The target is a peptidase C51 domain-containing protein from Flavobacteriaceae.

Target sequence: MKKILLLLILSACFINCNRSYDKKGNEIIDTFNNVPVYLHQGKNTRHRATNGYNYGLEWQCVEFVKRYYYDHLSHKMPNTFGHAKDFYNHGLKDGQKNTARNLTQYSNKSKSQPRVNDLVIMDGHRFNKYGHVAIVSKVSDSEIEIVQQNVGRMSRATFKLIHKNGVWEIENDLLLGWLRK

Starting minibinder sequence: DDDVRYAISLAFRAEARFLFRTFQRTLRRLFRKLRRAKTKKSRRYVLDEIDYDTHQFFHNLRFLLQMMRRVQ

Modelled complex:
């Protein structure tokens, strides 16, 4: 009885205590390296840095990864158009430069292990032709964690990491590869 | 463990409800915007936004179901 009551109190406190908002009233559902992840509630407003750099549309997945790279890694991305899946250039070999994003590209099944800050790219499918992008937030020998925006409140996810035959693979059937600064 | 599994199930159901409610609210807003759009260009822009948000809804639902399977 005491354990159940404590669990209920902690659950209620956790729900209420974890909600936060920026000055404009946007709900922040997560933070990684001081870059907030916002809750997307259906409105797609253009978001720019104070100097005019275009992050993208609030609060889509692309907006988060562009804002993360600009704010945390001091990295501008030269190409501002395309879908999330188009961050990946299918014409490149593992470890080659993706000039559209000015980042090094790695294929899923790469000689290089994913690292924290890598920008992972997921392909489209019949229920989402646009694809998805996210940031690697943790890496071990057997697992990665990503941080992401526009997946409801599901701002974090984990995937099995396989190291076999000299290559590293993130276990996800849509995973194309990742970009690295 | 049974209490933890039940709490996880409640969390997944709450997230599904959020996804559906957000999508419903978004569609109502966008269909209203579509009725107000006067030109072919502006109407196409709204239809593209509907298409994007519809695909995003199904992406998020698929992702939620994948997470549920991994917890089971």
């Amino acid at each position: 009885m005491k354990k159940i009551l404590l669990l209920l109190i902690l659950s209620a406190c956790f729900i209420n205590c974890n909600r936060s908002y920026d000055k404009k009233g946007n709900e922040i559902i997560d933070t990684f390296n001081n870059v907030p992840v916002y809750l997307h509630q259906g409105k797609n407003t253009r978001h720019r840095a104070t100097n005019g750099y275009n992050y993208g549309l609030e609060w889509q997945c692309v907006e988060f990864v562009k804002r993360y790279y600009y704010d945390h890694l001091s990295h501008k991305m030269p190409n501002t158009f395309g879908h999330a899946k188009d961050f990946y250039n299918h014409g490149l070999k593992d470890g080659q430069k993706n000039t559209a994003r000015n980042l090094t590209q790695y294929s899923n099944k790469s000689k290089s292990q994913p690292r924290v800050n890598d920008l992972v790219i997921m392909d489209g499918h019949r229920f989402n032709k646009y694809g998805h992008v996210a940031i690697v937030s943790k890496v071990s020998d057997s697992e990665i964690e990503i941080v992401q925006q526009n997946v409801g409140r599901m701002s974090r996810a984990t995937f099995k990491l396989i190291h076999k035959n000299g290559v590293w693979e993130i276990e996800n059937d849509l995973l194309l590869g990742w970009l690295r600064k | 463990d049974d209490d933890v599994r039940y709490a996880i199930s409640l969390a997944f159901r709450a997230e599904a409800r959020f996804l559906f409610r957000t999508f419903q609210r978004t569609l109502r807003r966008l269909f209203r915007k579509l009725r107000r759009a006067k030109t072919k260009k502006s109407r196409r822009y709204v239809l593209d936004e509907i298409d994007y948000d519809t695909h995003q809804f199904f992406h998020n639902l698929r992702f939620l179901l994948q997470m549920m399977r991994r917890v089971q």

All structures and binding outcomes here are computed predictions, not measurements.

## Variant 1

In which direction do the binder mutations Thr22→Leu and Met67→Gln shift predicted affinity?

Neither; affinity is likely unchanged, and the starting design remains the current lead. On helix 1, Leu22 rests against target Gln41 as threonine did. On helix 2, Gln67 keeps methionine's contact with target Met154, reaches Ala157 and hydrogen-bonds to the Thr158 backbone. Losses elsewhere, including the bond from binder Tyr52 to target Gln60, may offset these gains.

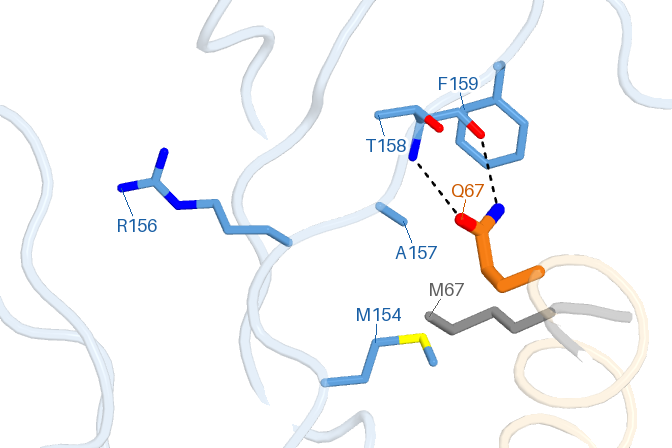
Met67→Gln, with the old side chain gray, the new one orange and target residues including Met154, Ala157 and Thr158 blue. These views use one predicted model apiece and draw its polar contacts as dashes; the discussion ignores those that don't recur across predictions.

## Variant 2

Do Arg25→Phe and Asp53→Pro make the binder–target association less stable?

Yes, it is predicted to be far less stable, and no reliable binding arrangement emerges. In the current lead, Arg25 only grazes target Gln41, while Asp53 hydrogen-bonds to target Asn44. Proline cannot replace that bond and may distort helix 2, although its effect is not isolated.

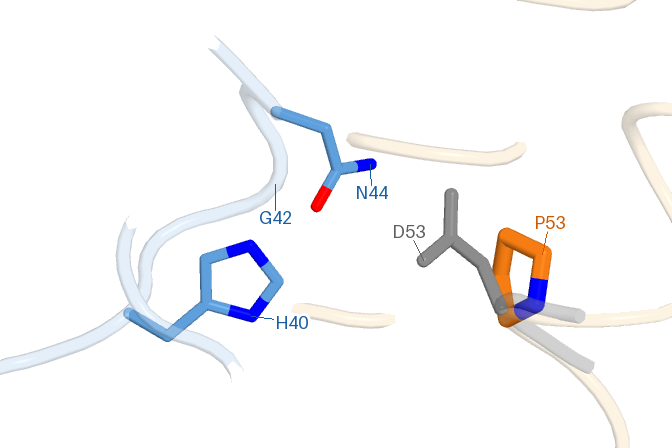
Asp53→Pro beside target His40, Gly42 and Asn44.

## Variant 3

For binding, is the variant with Phe58→Ile, Phe63→Asp and Arg70→Phe an improvement or a regression?

A large predicted regression, with the binder's placement uncertain. Along the current lead's helix 2, Phe58 meets target Phe127, Phe63 lies against target Val151, Met154 and Ala157, and Arg70 bonds to the target's Thr158 backbone. Burying aspartate's charge among nonpolar groups is plausibly costly, though all three mutations may contribute.

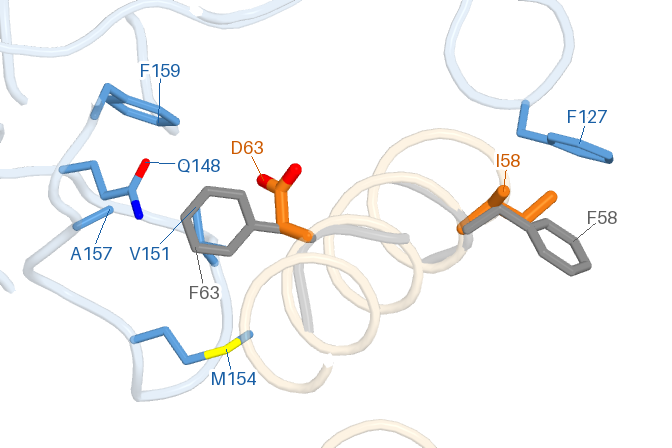
Phe63→Asp and Phe58→Ile laid onto the earlier design's pose, near target Phe127, Val151, Met154 and Ala157.

## Variant 4

Which way does affinity move with Glu15→Asp, His59→Leu and Met67→Phe?

Downward; it is expected to drop sharply, and the new contacts cannot be assigned. Originally, Glu15 on helix 1 bonds to the target's Arg153 backbone, His59 on helix 2 bonds to target Asn128 and touches His132, and Met67 meets target Met154. Aspartate may fall short, leucine lacks histidine's flat ring, and phenylalanine may crowd its site.

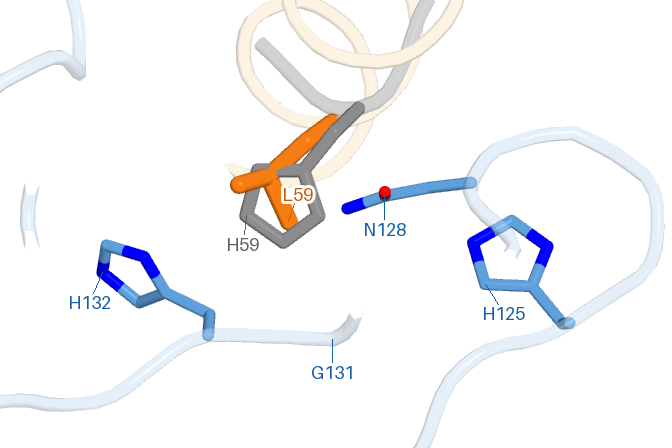
His59→Leu near target His125, Asn128 and His132.

## Variant 5

Is the complex destabilized by Arg25→Met, Arg29→Tyr and Glu49→Asp?

Yes, severely in the prediction, which settles on no trustworthy pose. Arg25 has little contact to lose, but Arg29 on helix 1 hydrogen-bonds to the target's Gly42 backbone, and Glu49 on helix 2 to target Asn44. A rigid tyrosine and a shorter aspartate may fail to reach these partners on the target loop.

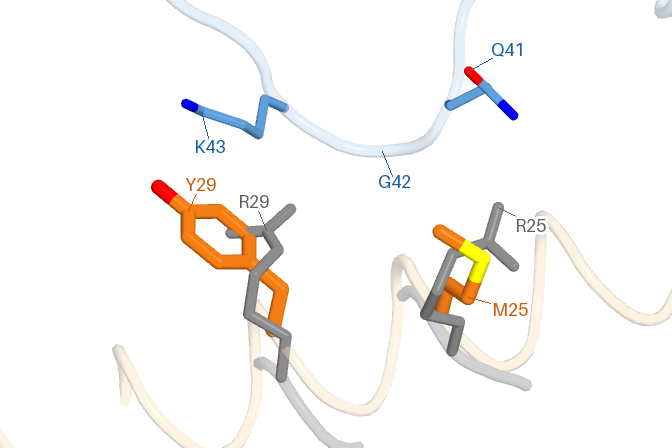
Arg29→Tyr and Arg25→Met beside target Gln41, Gly42 and Lys43.

## Variant 6

Do Phe18→Ile, Phe58→Leu and Gln66→Asn improve on the current lead or fall behind it?

They fall far behind in predicted binding, leaving no dependable model of the complex. Gln66 has no steady partner, whereas Phe18 on helix 1 covers target Leu39 and Gly152, and Phe58 leans on target Phe127. Both rings give way to smaller hydrophobic groups, suggesting that size or shape matters at one or both sites.

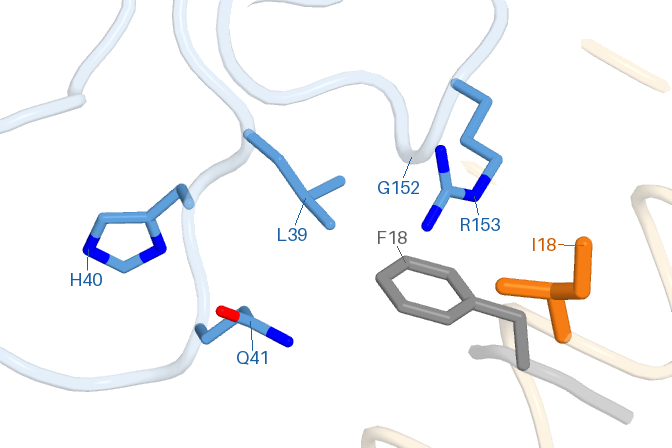
Phe18→Ile near target Leu39, Gly152 and Arg153.

## Variant 7

In which direction do Glu15→Leu, Asp53→Glu and Gln56→Met shift affinity?

Steeply downward, by prediction, and the binder cannot be placed with confidence. The side chains of Glu15 and, on helix 2, Gln56 bond to the target backbone at Arg153 and Asn150 respectively, which their nonpolar replacements cannot do. Lengthening Asp53 may also upset its bond to target Asn44.

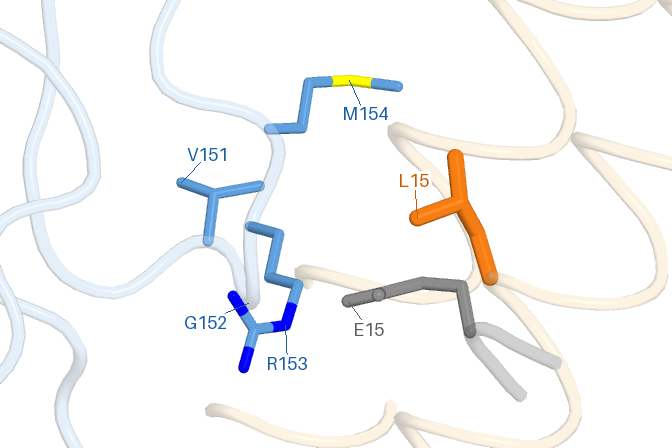
Glu15→Leu beside target Gly152, Arg153 and Met154.

## Variant 8

Does the association become less stable with Phe18→Tyr, Arg29→Tyr and Gln56→Arg?

Yes, its modelled stability falls. Tyr18 keeps the old ring's contacts and adds target Arg153, while Arg56 retains the bond to target Asn150 and adds one to His132. However, Tyr29 touches target Lys43 without bonding to Gly42, and binder Tyr52 and Asp53 lose their hydrogen bonds too. These losses may outweigh the additions.

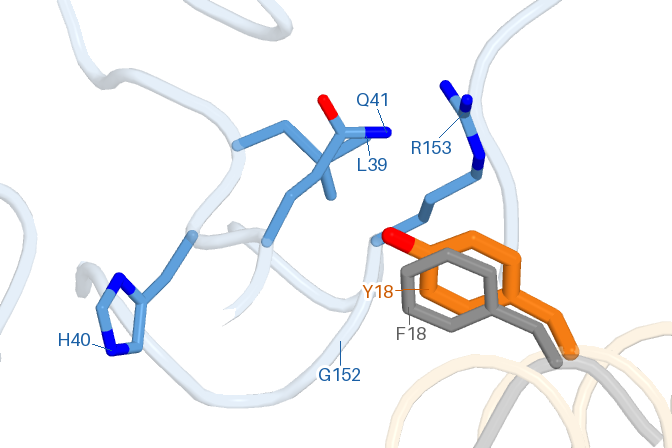
Phe18→Tyr near target Leu39, Gly152 and Arg153.

## Variant 9

Is the combination of Leu19→Met, His59→Phe and Met67→Gln an improvement or a regression in binding?

A predicted improvement, and it becomes the current lead. Where Leu19 on helix 1 only brushed target Gly152, the longer Met19 settles against Val151 and Gly152. Phe59 gives up a hydrogen bond but keeps a ring against target Asn128 and His132, and Gln67 again bonds to the target's Thr158 backbone.

Since Gln67 also appears in the neutral variant 1, better nonpolar packing at binder position 19 or 59 is a reasonable explanation, though neither is tested alone.

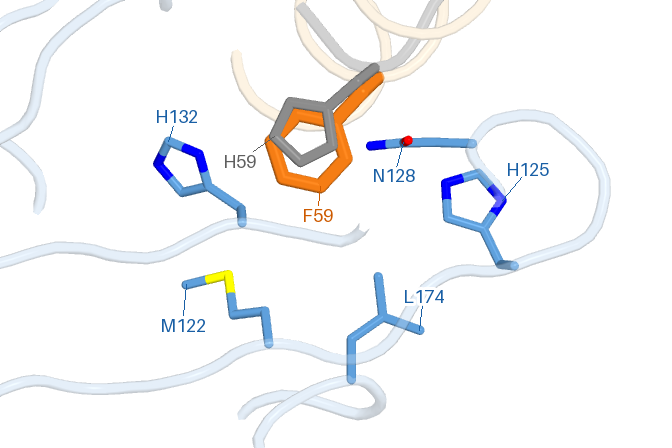
His59→Phe among target Met122, Asn128 and His132.

## Variant 10

Which way do Phe18→Gly, Arg29→Gln and Gln67→Asn move affinity from the new lead?

Downward; a large drop is expected. Glycine abandons the ring's contacts with target Leu39, Gly152 and Arg153, and may loosen helix 1. Gln29 merely skims target Gly42, losing arginine's bond. Asn67 still meets target Met154 but no longer reaches Ala157 or the Thr158 backbone. All three replacements seem too short.

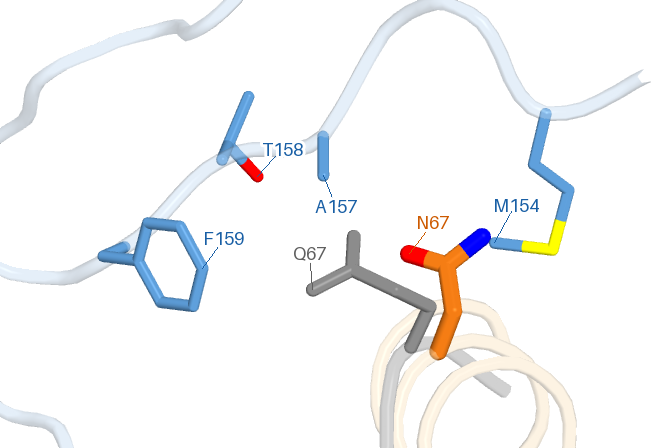
Gln67→Asn beside target Met154, Ala157 and Thr158.

## Variant 11

Do Glu15→Ile, Asn60→His and Gln66→Met weaken the association?

Yes, the computed association is much weaker, with no convincing bound arrangement. In the current lead, Gln66 is peripheral, but Glu15 bonds to the target's Arg153 backbone, and Asn60 on helix 2 bonds to the target's Asn150 backbone beside Val151. Isoleucine cannot make the first bond, and histidine may be too bulky for the second.

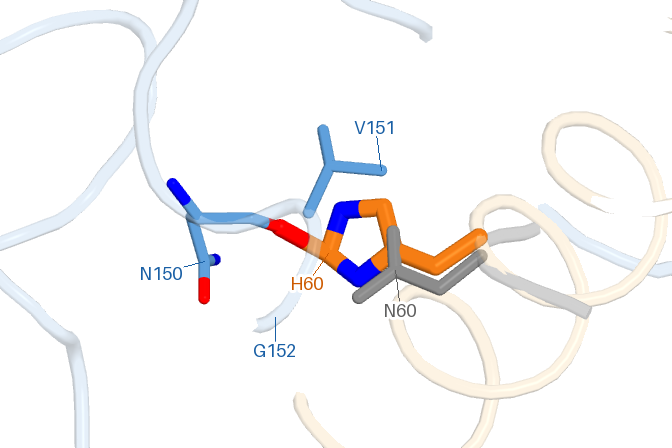
Asn60→His near target Asn150, Val151 and Gly152.

## Variant 12

Are Asp3→Glu, Val4→Ile and Glu15→Ser together a step forward or back for binding?

A predicted step back. At the start of helix 1 little changes: Glu3 gains a faint contact with target Lys2, and Ile4 loses one with target Leu5. Ser15, however, gives up both glutamate's backbone bond and its packing at target Arg153, making it the likeliest cause.

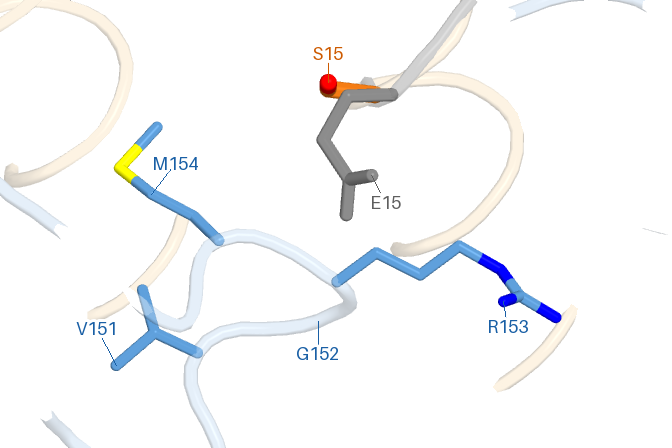
Glu15→Ser beside target Gly152, Arg153 and Met154.

## Variant 13

In which direction does affinity shift with Phe18→Ser, Met19→Glu and Gln66→Met?

Downward, by a wide predicted margin. Ser18 holds none of the ring's contacts, and Glu19 only grazes target Val151 and Gly152, where methionine sat closely. Met66, like glutamine, hardly reaches target Asn172 and Asp173. The loss probably comes from turning a hydrophobic patch on helix 1 polar.

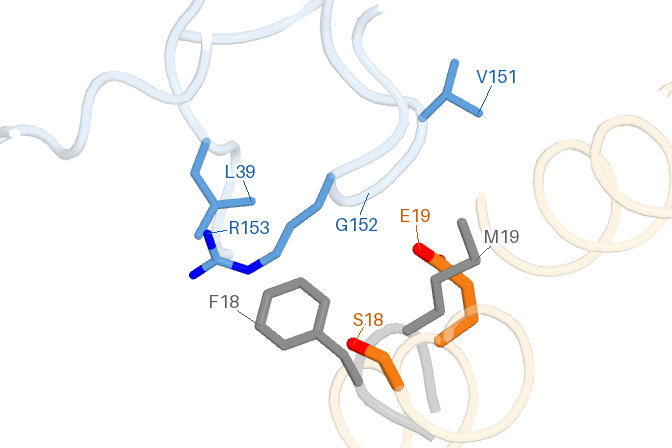
Met19→Glu and Phe18→Ser near target Leu39, Val151, Gly152 and Arg153.

## Variant 14

Do Ala7→Met and Asn60→Leu make the complex less stable?

Yes, far less stable by prediction, and its geometry is unresolved. Ala7 on helix 1 has no consistent target contact in the current lead. Leucine resembles Asn60 in size, but its side chain cannot bond to the target's Asn150 backbone. Together with variant 11, this suggests that the site prefers a small amide.

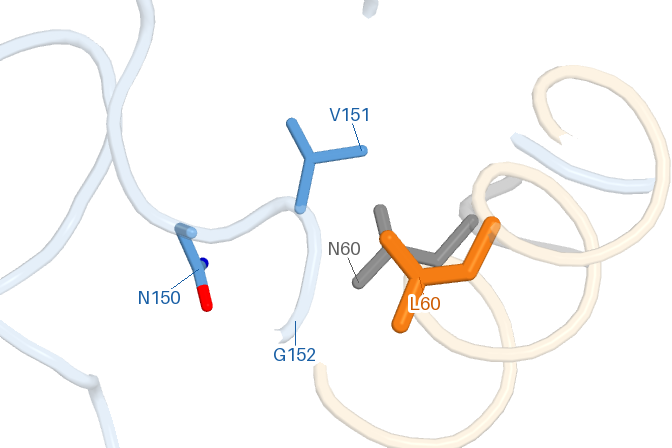
Asn60→Leu beside target Asn150, Val151 and Gly152.

## Variant 15

Is the variant with Ala14→Glu and Phe63→Met an improvement or a regression over the current lead?

An improvement in predicted binding, and both mutations are kept. Position 14 on helix 1 has no steady target contact before or after. Met63 retains target Met122, Gln148 and Met154 but loses Val151, Ala157 and Phe159, while binder Phe59 gains target Met122. A flexible nonpolar chain may let that neighboring ring settle, but the contacts do not clearly explain the gain.

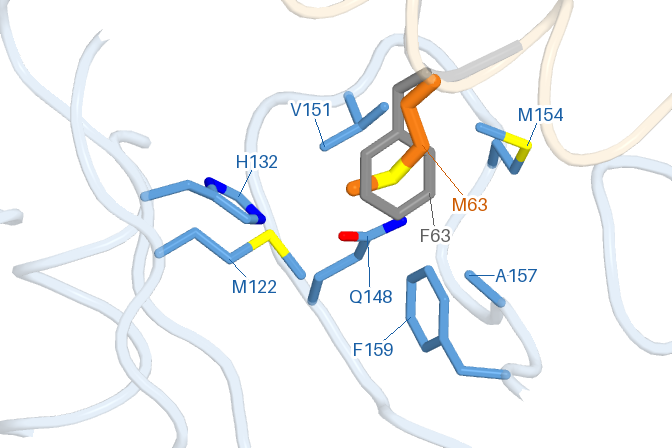
Phe63→Met among target Met122, Gln148, Val151 and Met154.

## The final design

Variant 15 is the best overall and is predicted to bind far better than the start. It carries Ala14→Glu, Leu19→Met, His59→Phe, Phe63→Met and Met67→Gln.

Final sequence: DDDVRYAISLAFREEARFMFRTFQRTLRRLFRKLRRAKTKKSRRYVLDEIDYDTHQFFFNLRMLLQQMRRVQ

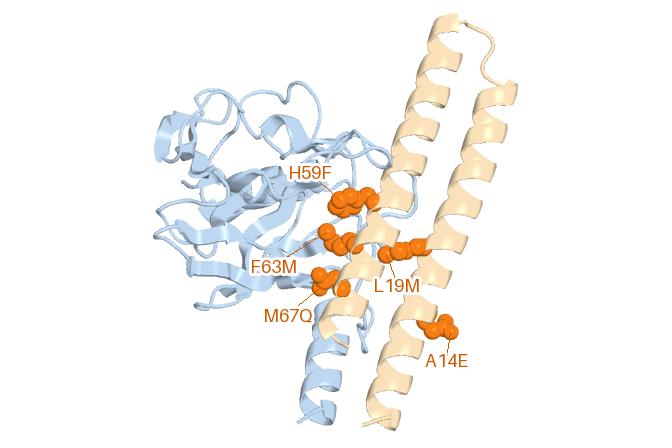
The whole final complex, with the target pale blue, the binder pale orange and side chains that differ from the start as orange spheres.

The predictions favor a binder with a nonpolar center: an aromatic ring at 18 against target Leu39 and Gly152, methionine at 19 against target Val151, and phenylalanines at 58 and 59 against target Phe127 and His132 respectively. At 63 they favor a hydrophobic chain such as methionine, facing target Met122 and Met154.

Around this center, they favor polar side chains of the right length to bond to the target backbone. Binder Glu15 reaches target Arg153, Arg29 reaches target Gly42, Gln56 and Asn60 reach target Asn150, and Gln67 and Arg70 reach target Thr158.

Because the mutations come in groups, each individual preference is an inference. Taken together, the predictions argue against shrinking the binder's interface rings, placing acidic residues at 19 or 63, putting proline within helix 2, and shortening or removing the side chains that bond to the target backbone.